# Fitting a minibinder to a bacterial bifunctional nuclease family protein

How does a small helical protein cover an oily surface while satisfying the polar groups around it? Our target, a bacterial bifunctional nuclease family protein, offers a hydrophobic helix face, a neighbouring strand, a loop with positive charges and a tail bearing aromatic rings. Every structure and outcome here is computed, so none is a laboratory measurement.

The target: MIEVFVSGLAFDTLSKAPVILLREIDGSRILPIWIGPNEAAVIALELSGVSYKRPLTHDLMKSVLNGFNAKLQKIVVSSLKDNTYYAKFYIQADEISIIEIDARPSDSVAMALKMKAPIFISDELNNSLIDFIPPSDDEPSEDDSFTDPMDLKSRLRNIKPEDFGNYNL

The starting binder, 83 residues long: QSNSDNIEMIIIILLYSYAYGGSFDPDDLKYLLLQLAEKNPDQREEIIKTLEEIEKELEKVAGEDERFSEIVEIIREVLEELR

Here is the predicted structure of the unmutated complex.
């Protein structure tokens, strides 16, 4: 299993979708995961330390786990099937029992952030990890624009305020 | 994580979620933007700058979509409180 952390969020300008960036703890490789707008907002709130004024779904899930004295041990991004990532919660229900629950990667990441649980990627997904350095001001954008059409770096970047009005409805 | 790049992306994603996600009402969005500034006081100037830039860009298209007009109004209210 490969331990990772949420290094941030990005916006894929080609698909007009937010992306979770999962980075290796002991390396520079990233697993990018495309998600929806509501899922991205939840993760953004967790990353920024902002709490919503009323409980969201993931707040309720935390309260239910705490009410049963259950612990979120870890989450694992477990497989990729038909361009869809799958994830699992590993919940310690008592001193002996660990329960696996299938979940969307976005929900799993959100819960891991909320409950401070470690995040892993299954070894079978090792080839899905990419060597990617997030865009920065010290790299010329012209050079990035002339890369291979399948170059993921040219598709992933931080959204800027001027891009907001250009996204797909 | 980087202060300026992360906070800018967070603002954009919150606005994007309001426009297309449907989970937030106008008061929710205003609350979240104010809380972002309160929880990240060292980034208050970056938050103001980002909101001003977004306001400027959205004014160009506000007449085409009521949600963009609503976002512009919310941004103005937030800026009034932050300035």
């Amino acid at each position: 299993m490969i331990e990772v952390f949420v290094s941030g969020l990005a916006f894929d300008t080609l698909s007009k979708a937010p992306v979770i960036l999962l980075r290796e703890i002991d390396g520079s490789r990233i697993l990018p995961i495309w998600i929806g707008p509501n899922e991205a907002a939840v993760i953004a709130l967790e990353l920024s330390g902002v709490s919503y004024k009323r409980p969201l779904t993931h707040d309720l899930m935390k309260s239910v786990l705490n009410g049963f004295n259950a612990k979120l041990q870890k989450i694992v991004v477990s497989s990729l099937k038909d361009n869809t990532y799958y994830a699992k919660f590993y919940i310690q229900a008592d001193e002996i029992s660990i329960i696996e629950i299938d979940a969307r990667p976005s929900d799993s990441v959100a819960m891991a952030l909320k409950m401070k649980a470690p995040i892993f990627i299954s070894d079978e997904l090792n080839n899905s990890l990419i060597d990617f350095i997030p865009p920065s001001d010290d790299e010329p954008s012209e050079d990035d624009s002339f890369t291979d059409p399948m170059d993921l770096k040219s598709r992933l970047r931080n959204i800027k305020p001027e891009d907001f009005g250009n996204y797909n409805l | 994580q980087s202060n300026s790049d992360n906070i800018e992306m967070i603002i954009i994603i919150l606005l994007y979620s309001y426009a297309y996600g449907g989970s937030f009402d106008p008061d929710d969005l205003k609350y979240l933007l104010l809380q972002l500034a309160e929880k990240n006081p060292d980034q208050r100037e970056e938050i103001i700058k980002t909101l001003e830039e977004i306001e400027k860009e959205l004014e160009k298209v506000a007449g085409e979509d009521e949600r963009f007009s609503e976002i512009v109004e919310i941004i103005r209210e937030v800026l009034e409180e932050l300035r």

Swaps always name binder residues. Each variant is compared with the baseline, the best design so far.

## 1. Positions 16, 22 and 53

Binder Tyr16 lies against target Phe11, Pro18, Pro37 and Tyr167 and hydrogen-bonds to the Lys16 backbone. Binder Gly22 grazes target Asn38, and binder Glu53 meets target Pro161. Do Tyr16 to Val, Gly22 to Tyr and Glu53 to Val hurt or help binding?

Result: They hurt predicted binding badly. No reliable complex emerges. Valine may be too short to replace the ring, though all three swaps are suspects.

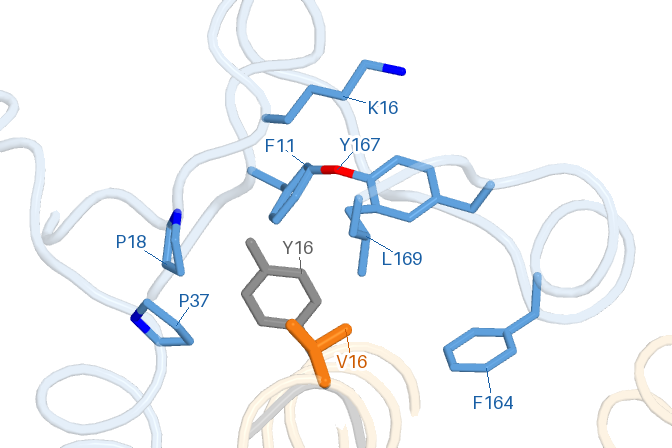
Tyr16 to Val near target Phe11, Pro37 and Tyr167, with the old side chain gray, the new orange and the target blue. Throughout, dashed lines are the polar contacts of just the one model drawn; the discussion ignores those that don't recur across predictions.

## 2. Positions 8, 10, 12 and 28

In the binder's first helix, Glu8 touches target Pro161, Ile10 target Ala44 and Ser48, and Ile12 target residues 159–161. Binder Asp28 bonds with target Tyr52, Lys53 and Arg54. Do Glu8 to Phe, Ile10 to Pro, Ile12 to Leu and Asp28 to Thr bring a gain in affinity?

Result: No, predicted affinity falls sharply. Pro10 scarcely reaches its partners and, lacking an amide hydrogen, probably disturbs the helix. Thr28 forfeits the hydrogen bond and both salt bridges.

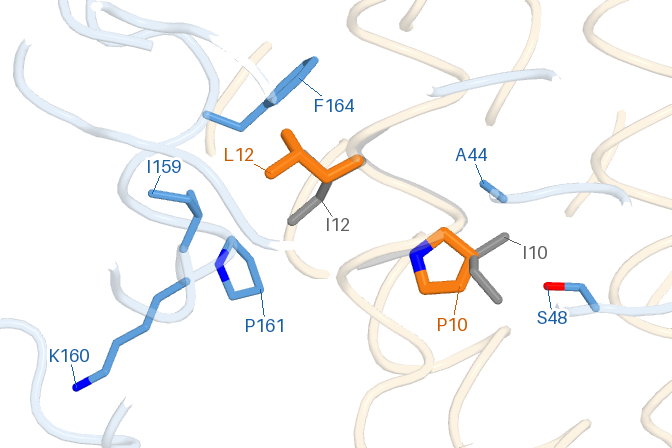
Ile12 to Leu and Ile10 to Pro, with target Ala44, Ser48, Ile159 and Phe164.

## 3. Positions 5, 8, 15 and 32

Binder Asp5 brushes target Asn158, while binder Glu8, Leu15 and Leu32 meet target Pro161, Phe164 and the Leu45/Tyr52 pair, respectively. Which way do Asp5 to Leu, Glu8 to Leu, Leu15 to Pro and Leu32 to Ile shift affinity?

Result: Steeply downward, by prediction. The binder finds no dependable placement. Proline within the first helix is a plausible cause.

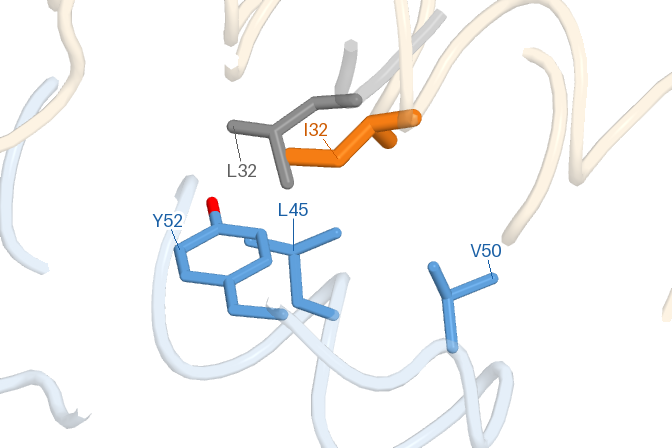
Leu32 to Ile beside target Leu45, Val50 and Tyr52.

## 4. Positions 8, 13, 28 and 32

Binder Ile13 rests on target Ala40, and binder Glu8, Asp28 and Leu32 have the partners just described. Do Glu8 to Tyr, Ile13 to Leu, Asp28 to Glu and Leu32 to Met hurt or help?

Result: They are predicted to hurt greatly. The docking is too uncertain to explain why, but even mostly conservative swaps can be costly together.

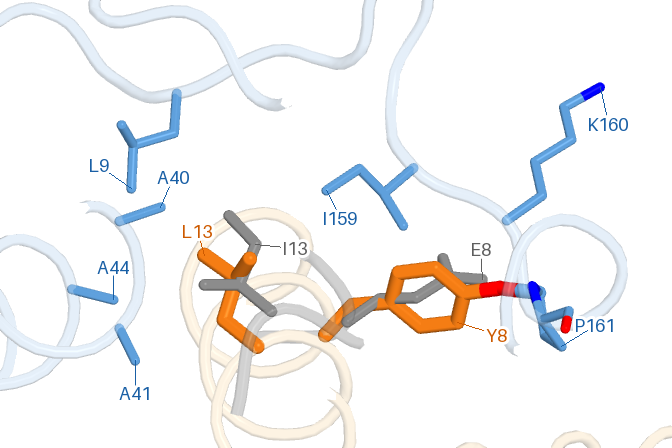
Ile13 to Leu and Glu8 to Tyr, with target Leu9, Ala40, Ala44 and Pro161.

## 5. Positions 1, 13 and 16

Binder Gln1 has no lasting contact, Ile13 touches target Ala40, and binder Tyr16 sits among the target's rings. Do Gln1 to Ser, Ile13 to Val and Tyr16 to His gain affinity?

Result: Yes, predicted affinity improves, and this becomes the baseline. Val13 touches target Leu9, Phe11, Ala40 and Ala44. His16 keeps the ring contacts without the backbone hydrogen bond. Smaller side chains may let the helix seat more snugly.

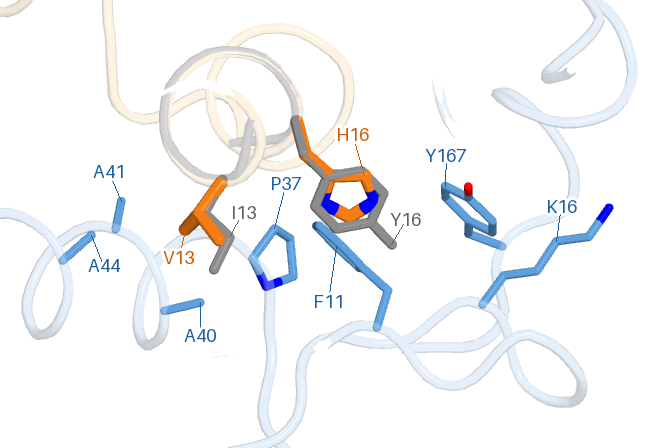
Tyr16 to His and Ile13 to Val near target Phe11, Pro37 and Ala40, with the old binder laid onto the new pose.

## 6. Positions 27, 31, 35 and 67

Along the binder's second helix, Asp27 grazes target Lys53, Tyr31 covers target Tyr52 and Lys53, and Gln35 meets target Val50. Binder Arg67 has no steady partner. Where do Asp27 to Tyr, Tyr31 to Trp, Gln35 to Arg and Arg67 to Trp send affinity?

Result: Far downward, in the prediction. Trp31 and Arg35 keep the same partners, so the contacts leave the drop unexplained.

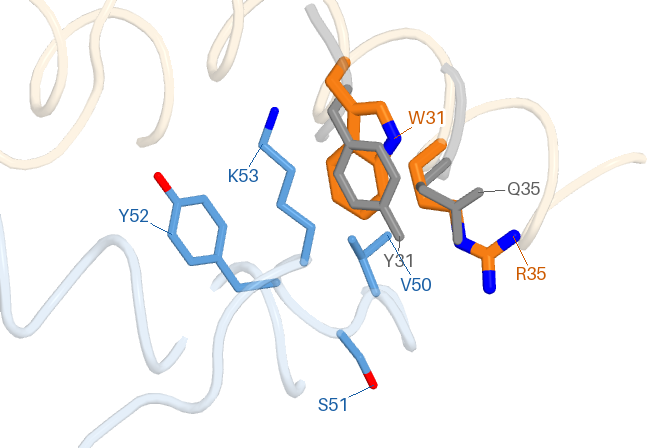
Tyr31 to Trp and Gln35 to Arg beside target Val50, Tyr52 and Lys53.

## 7. Positions 1 and 21

Binder Ser1 is free of the target, while the backbone of Gly21, ending the first helix, hydrogen-bonds to target Asn38. Do Ser1 to Tyr and Gly21 to Trp hurt or help?

Result: They hurt modelled binding severely. Tyr1 reaches target Leu47 and Trp21 target Pro37, but the binder shifts and its His16 leaves target Phe11 and Pro18. Position 21 probably lacks room for an indole.

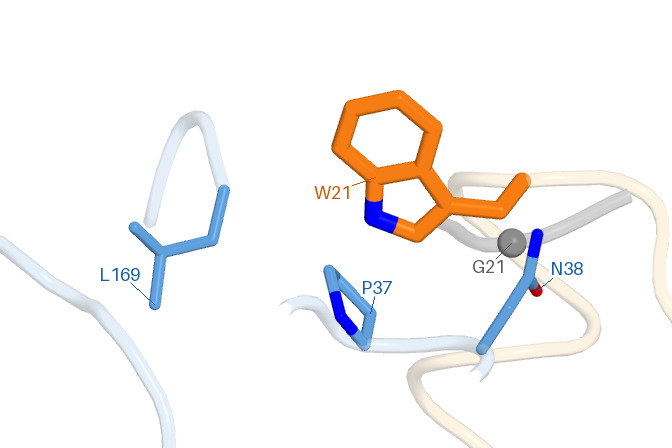
Gly21 to Trp near target Pro37, Asn38 and Leu169.

## 8. Positions 8 and 57

Neither binder Glu8 nor Glu57 now holds a steady contact. Are Glu8 to Trp and Glu57 to Tyr gain-of-affinity swaps?

Result: No, they greatly reduce predicted affinity. Trp8 meets target Pro161 and Tyr57 skims target Glu162, while binder Val13 loses target Ala44 and binder His16 loses target Pro18. Peripheral bulk seems to displace the central helix.

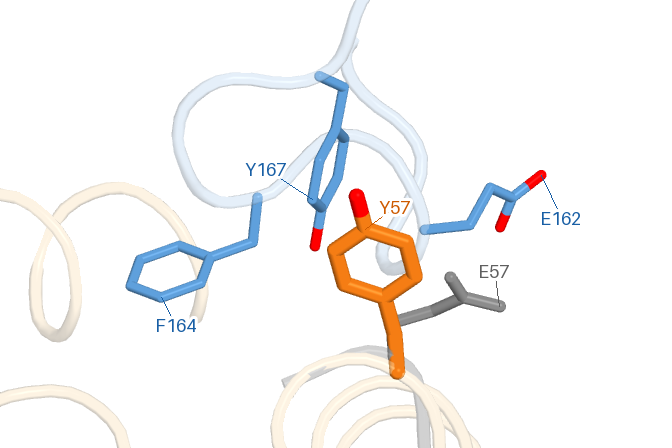
Glu57 to Tyr near target Glu162 and Phe164, with the old binder laid onto the new pose.

## 9. Positions 20 and 27

Binder Tyr20 leans on target Tyr167, and binder Asp27 lightly touches target Lys53. In which direction do Tyr20 to Glu and Asp27 to Asn move affinity?

Result: Downward; predicted affinity drops. Glu20 meets target Pro37 instead, and binder Gly21 and Ser23 lose their hydrogen bonds to target Asn38. A carboxylate may suit these nonpolar surroundings poorly.

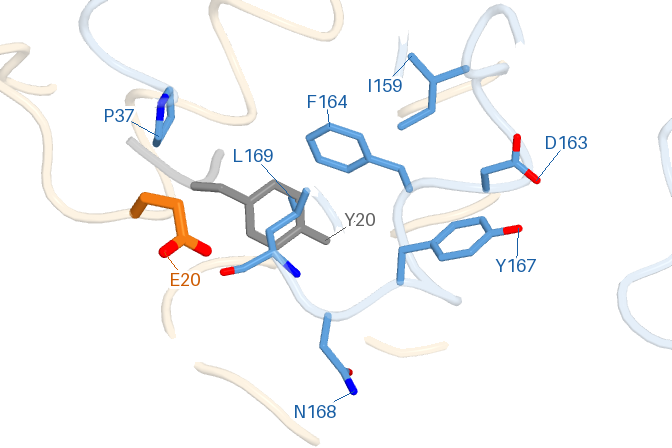
Tyr20 to Glu among target Pro37, Tyr167 and Leu169.

## 10. Positions 3 and 20

Binder Asn3 brushes target Leu47, and binder Tyr20 adjoins target Tyr167. Do Asn3 to Gln and Tyr20 to Phe hurt or help?

Result: Neither; predicted binding is similar and the baseline stays. Gln3 makes no lasting contact, and Phe20 touches target Asn168. The tyrosine hydroxyl appears dispensable.

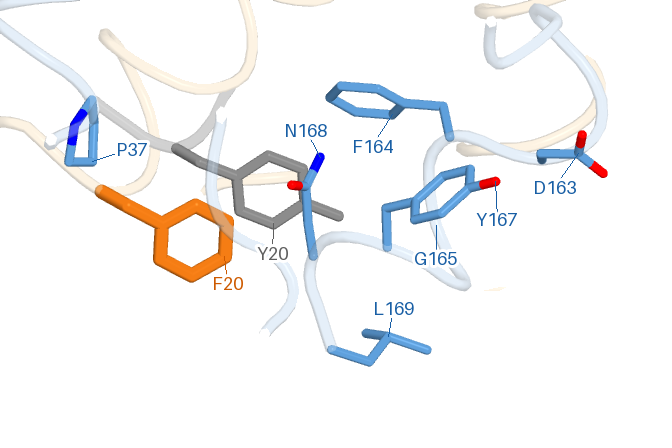
Tyr20 to Phe near target Tyr167, Asn168 and Leu169.

## 11. Positions 3, 19 and 28

Binder Asn3 skims target Leu47, and binder Ala19 has no partner. Binder Asp28 hydrogen-bonds to target Tyr52 and pairs with Lys53. Do Asn3 to His, Ala19 to Thr and Asp28 to Glu gain affinity?

Result: No, predicted affinity is about unchanged. Thr19 grazes target Phe164, and Glu28 touches target Tyr52 without either polar bond, suggesting those bonds are not essential.

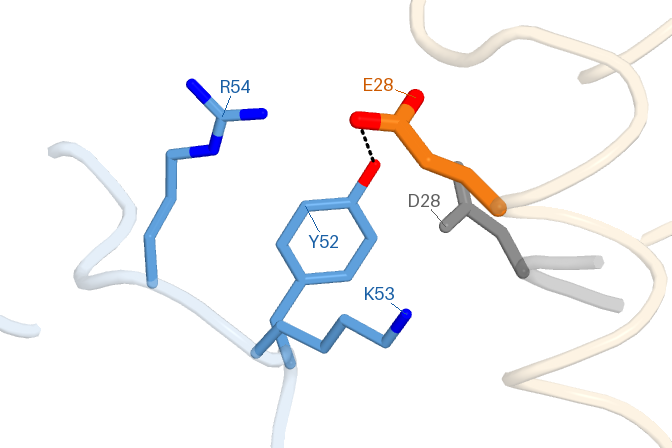
Asp28 to Glu beside target Tyr52, Lys53 and Arg54.

## 12. Positions 20 and 64

Binder Tyr20 contacts target Tyr167, whereas Glu64, in the binder's third helix, has no steady partner. Which way do Tyr20 to Met and Glu64 to Pro shift affinity?

Result: Downward, as modelled. Met20 reaches target Pro37 and Leu169, the pose moves, and binder His16 loses target Phe11. Together with Glu and Phe, this suggests position 20 prefers an aromatic ring, although the proline may also matter.

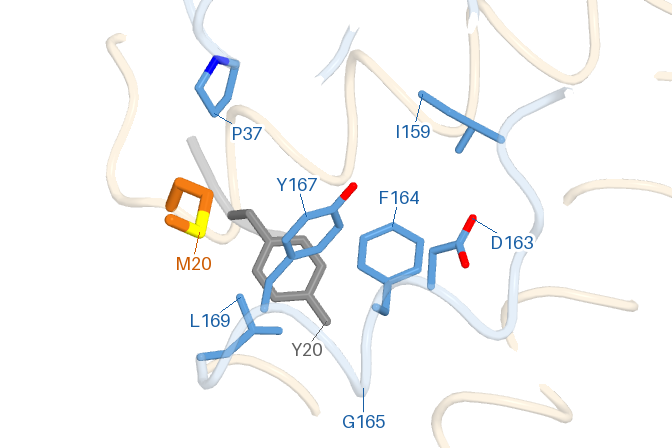
Tyr20 to Met among target Pro37, Tyr167 and Leu169.

## 13. Positions 28 and 40

Binder Asp28 engages target Tyr52 and Lys53, and the binder's loop residue Asn40 hydrogen-bonds to the target Ser48 backbone. Do Asp28 to Glu and Asn40 to His hurt or help?

Result: They help predicted binding, giving a new baseline. Both hydrogen bonds survive, and the longer Glu28 pairs with target Arg54. Since variant 11 included Glu28 without a gain, His40 or the combination may be responsible.

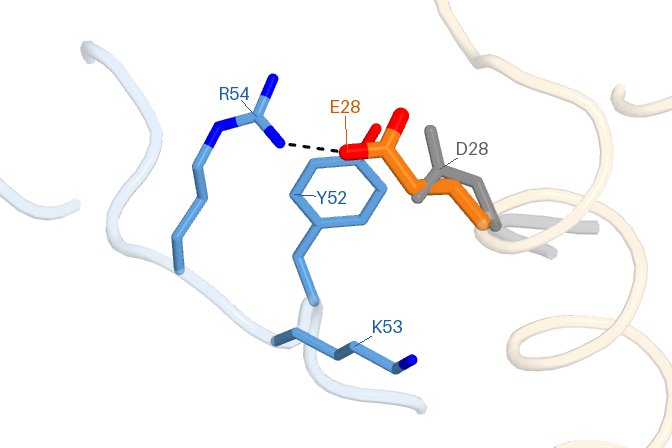
Asp28 to Glu with target Tyr52, Lys53 and Arg54.

## 14. Positions 9, 23, 57 and 68

Binder Met9 spans target Leu9, Ala10 and Phe11, and binder Ser23 hydrogen-bonds to target Asn38. Binder Glu57 meets target Pro161, and binder Phe68 target Phe164 and Gly165. Do Met9 to Leu, Ser23 to Glu, Glu57 to Lys and Phe68 to Leu gain affinity?

Result: No, predicted affinity plunges. Lys57 bonds to the target Glu162 backbone, but Glu23 and Leu68 lose their partners. The new leucine at 9 misses target Ala10 and Phe11, perhaps lacking methionine's reach.

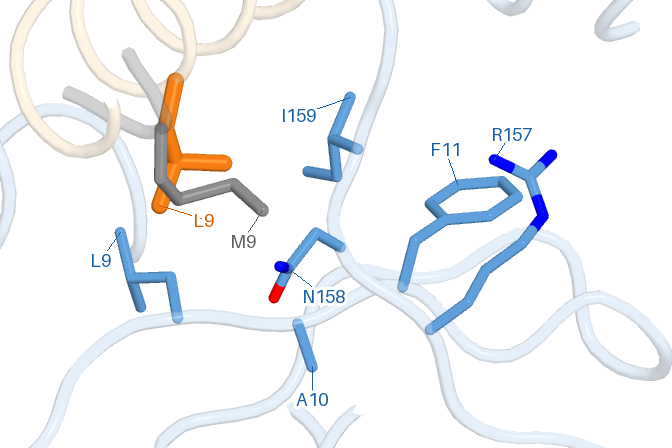
Met9 to Leu beside target Leu9, Ala10, Phe11 and Ile159.

## 15. Positions 5, 12, 17 and 67

Binder Asp5 sits near the like-charged target Asp137, and binder Ile12 touches target Phe11, Ile159 and Phe164. Binder Ser17 meets target Pro37 and hydrogen-bonds to Asn38; binder Arg67 has no partner. Where do Asp5 to Arg, Ile12 to Arg, Ser17 to Ala and Arg67 to Lys send affinity?

Result: Upward, by prediction, and all four enter the baseline. In a shifted pose, Arg12 hydrogen-bonds to target Asn168 and the Tyr167 backbone, while Ala17 keeps only target Pro37. Anchoring the tail and removing a repulsion could both contribute.

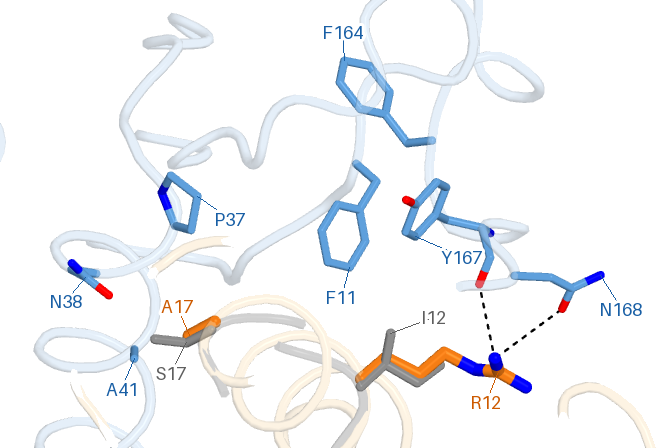
Ile12 to Arg and Ser17 to Ala, with target Pro37, Asn38, Tyr167 and Asn168.

## 16. Positions 39 and 68

Binder Lys39 lies against target Gly49, and binder Phe68 against target Leu169. Do Lys39 to Glu and Phe68 to Glu hurt or help?

Result: Neither, as modelled, so the baseline stands. Glu39 meets target Val50, Glu68 only skims target Leu169, and binder Glu28 loses its salt bridge. These edge contacts seem forgiving.

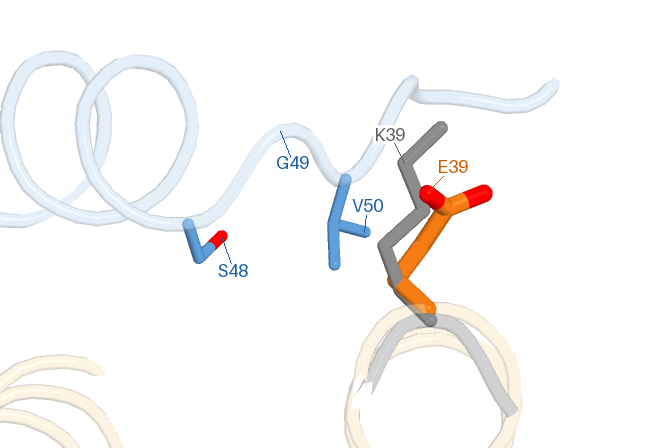
Lys39 to Glu near target Ser48, Gly49 and Val50.

## 17. Positions 9, 12, 15 and 36

Binder Met9 covers the target strand, Arg12 bonds to the target tail, and binder Leu15 and Leu36 touch target Leu169 and Val50, respectively. Do Met9 to Ile, Arg12 to Phe, Leu15 to Asn and Leu36 to Gln gain affinity?

Result: No, predicted affinity falls heavily. No trustworthy arrangement appears. Removing arginine's hydrogen bonds while making two leucines polar probably undermines both interface and fold.

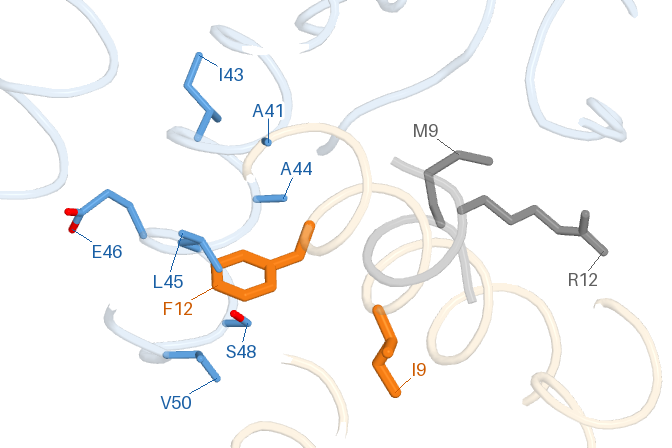
Met9 to Ile and Arg12 to Phe, with target Ala41, Ala44 and Leu45, the variant laid onto the earlier design's pose.

## 18. Positions 16, 28 and 40

Binder His16 touches target Phe11, Pro18, Pro37, Tyr167 and Leu169. Binder Glu28 pairs with target Arg54, and binder His40 bonds to target Ser48. Which way do His16 to Leu, Glu28 to Asp and His40 to Val shift affinity?

Result: Sharply downward, in the prediction. Asp28 keeps the salt bridge, but Val40 loses contact, the pose moves, and Leu16 meets only target Phe164 and Tyr167. As with valine earlier, an aliphatic side chain seems a poor substitute for the ring at 16.

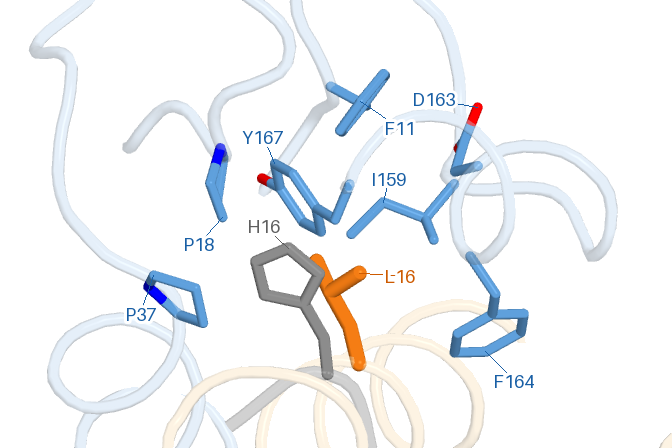
His16 to Leu among target Phe11, Pro18, Pro37 and Tyr167.

## What this target wants

The best design is variant 15, which also carries the swaps of variants 5 and 13. Its predicted binding is far better than the start's, with a confidently modelled interface.

Its sequence: SSNSRNIEMIIRVLLHAYAYGGSFDPDELKYLLLQLAEKHPDQREEIIKTLEEIEKELEKVAGEDEKFSEIVEIIREVLEELR

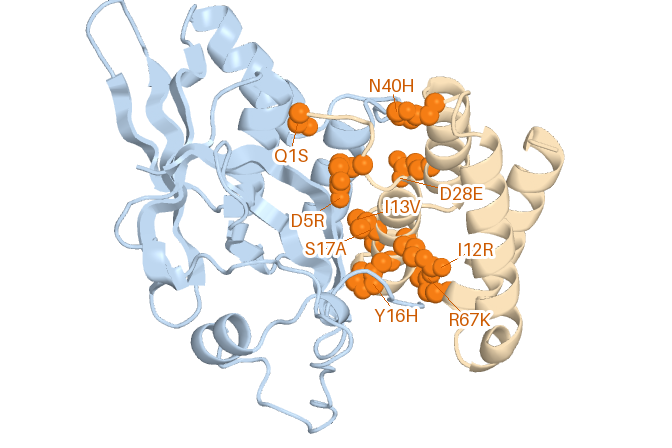
The final complex, target pale blue and binder pale orange, with side chains that differ from the start as orange spheres.

The predictions favor a closely seated first helix. Binder Met9, Ile10, Val13 and Leu14 supply hydrophobic cover for the target's strand and helix face, with compact valine at 13. They favor a ring at binder position 16, an aromatic at 20, and Arg12 offering hydrogen bonds to the target's tail beside Leu15. Small binder Gly21 and Ser23 satisfy target Asn38.

Alongside, binder Phe24, Tyr31, Leu32 and Leu36 cover target Leu45, Val50 and Tyr52. The favored design also has an acid at 28 facing the target's basic loop and His40 bonding to the target Ser48 backbone.

Because swaps came in groups, each preference is an inference. The predictions weigh against prolines in the first helix, aliphatic residues at 16, and bulky aromatics at 8 or 21 that may buy an outlying contact at the cost of the central fit.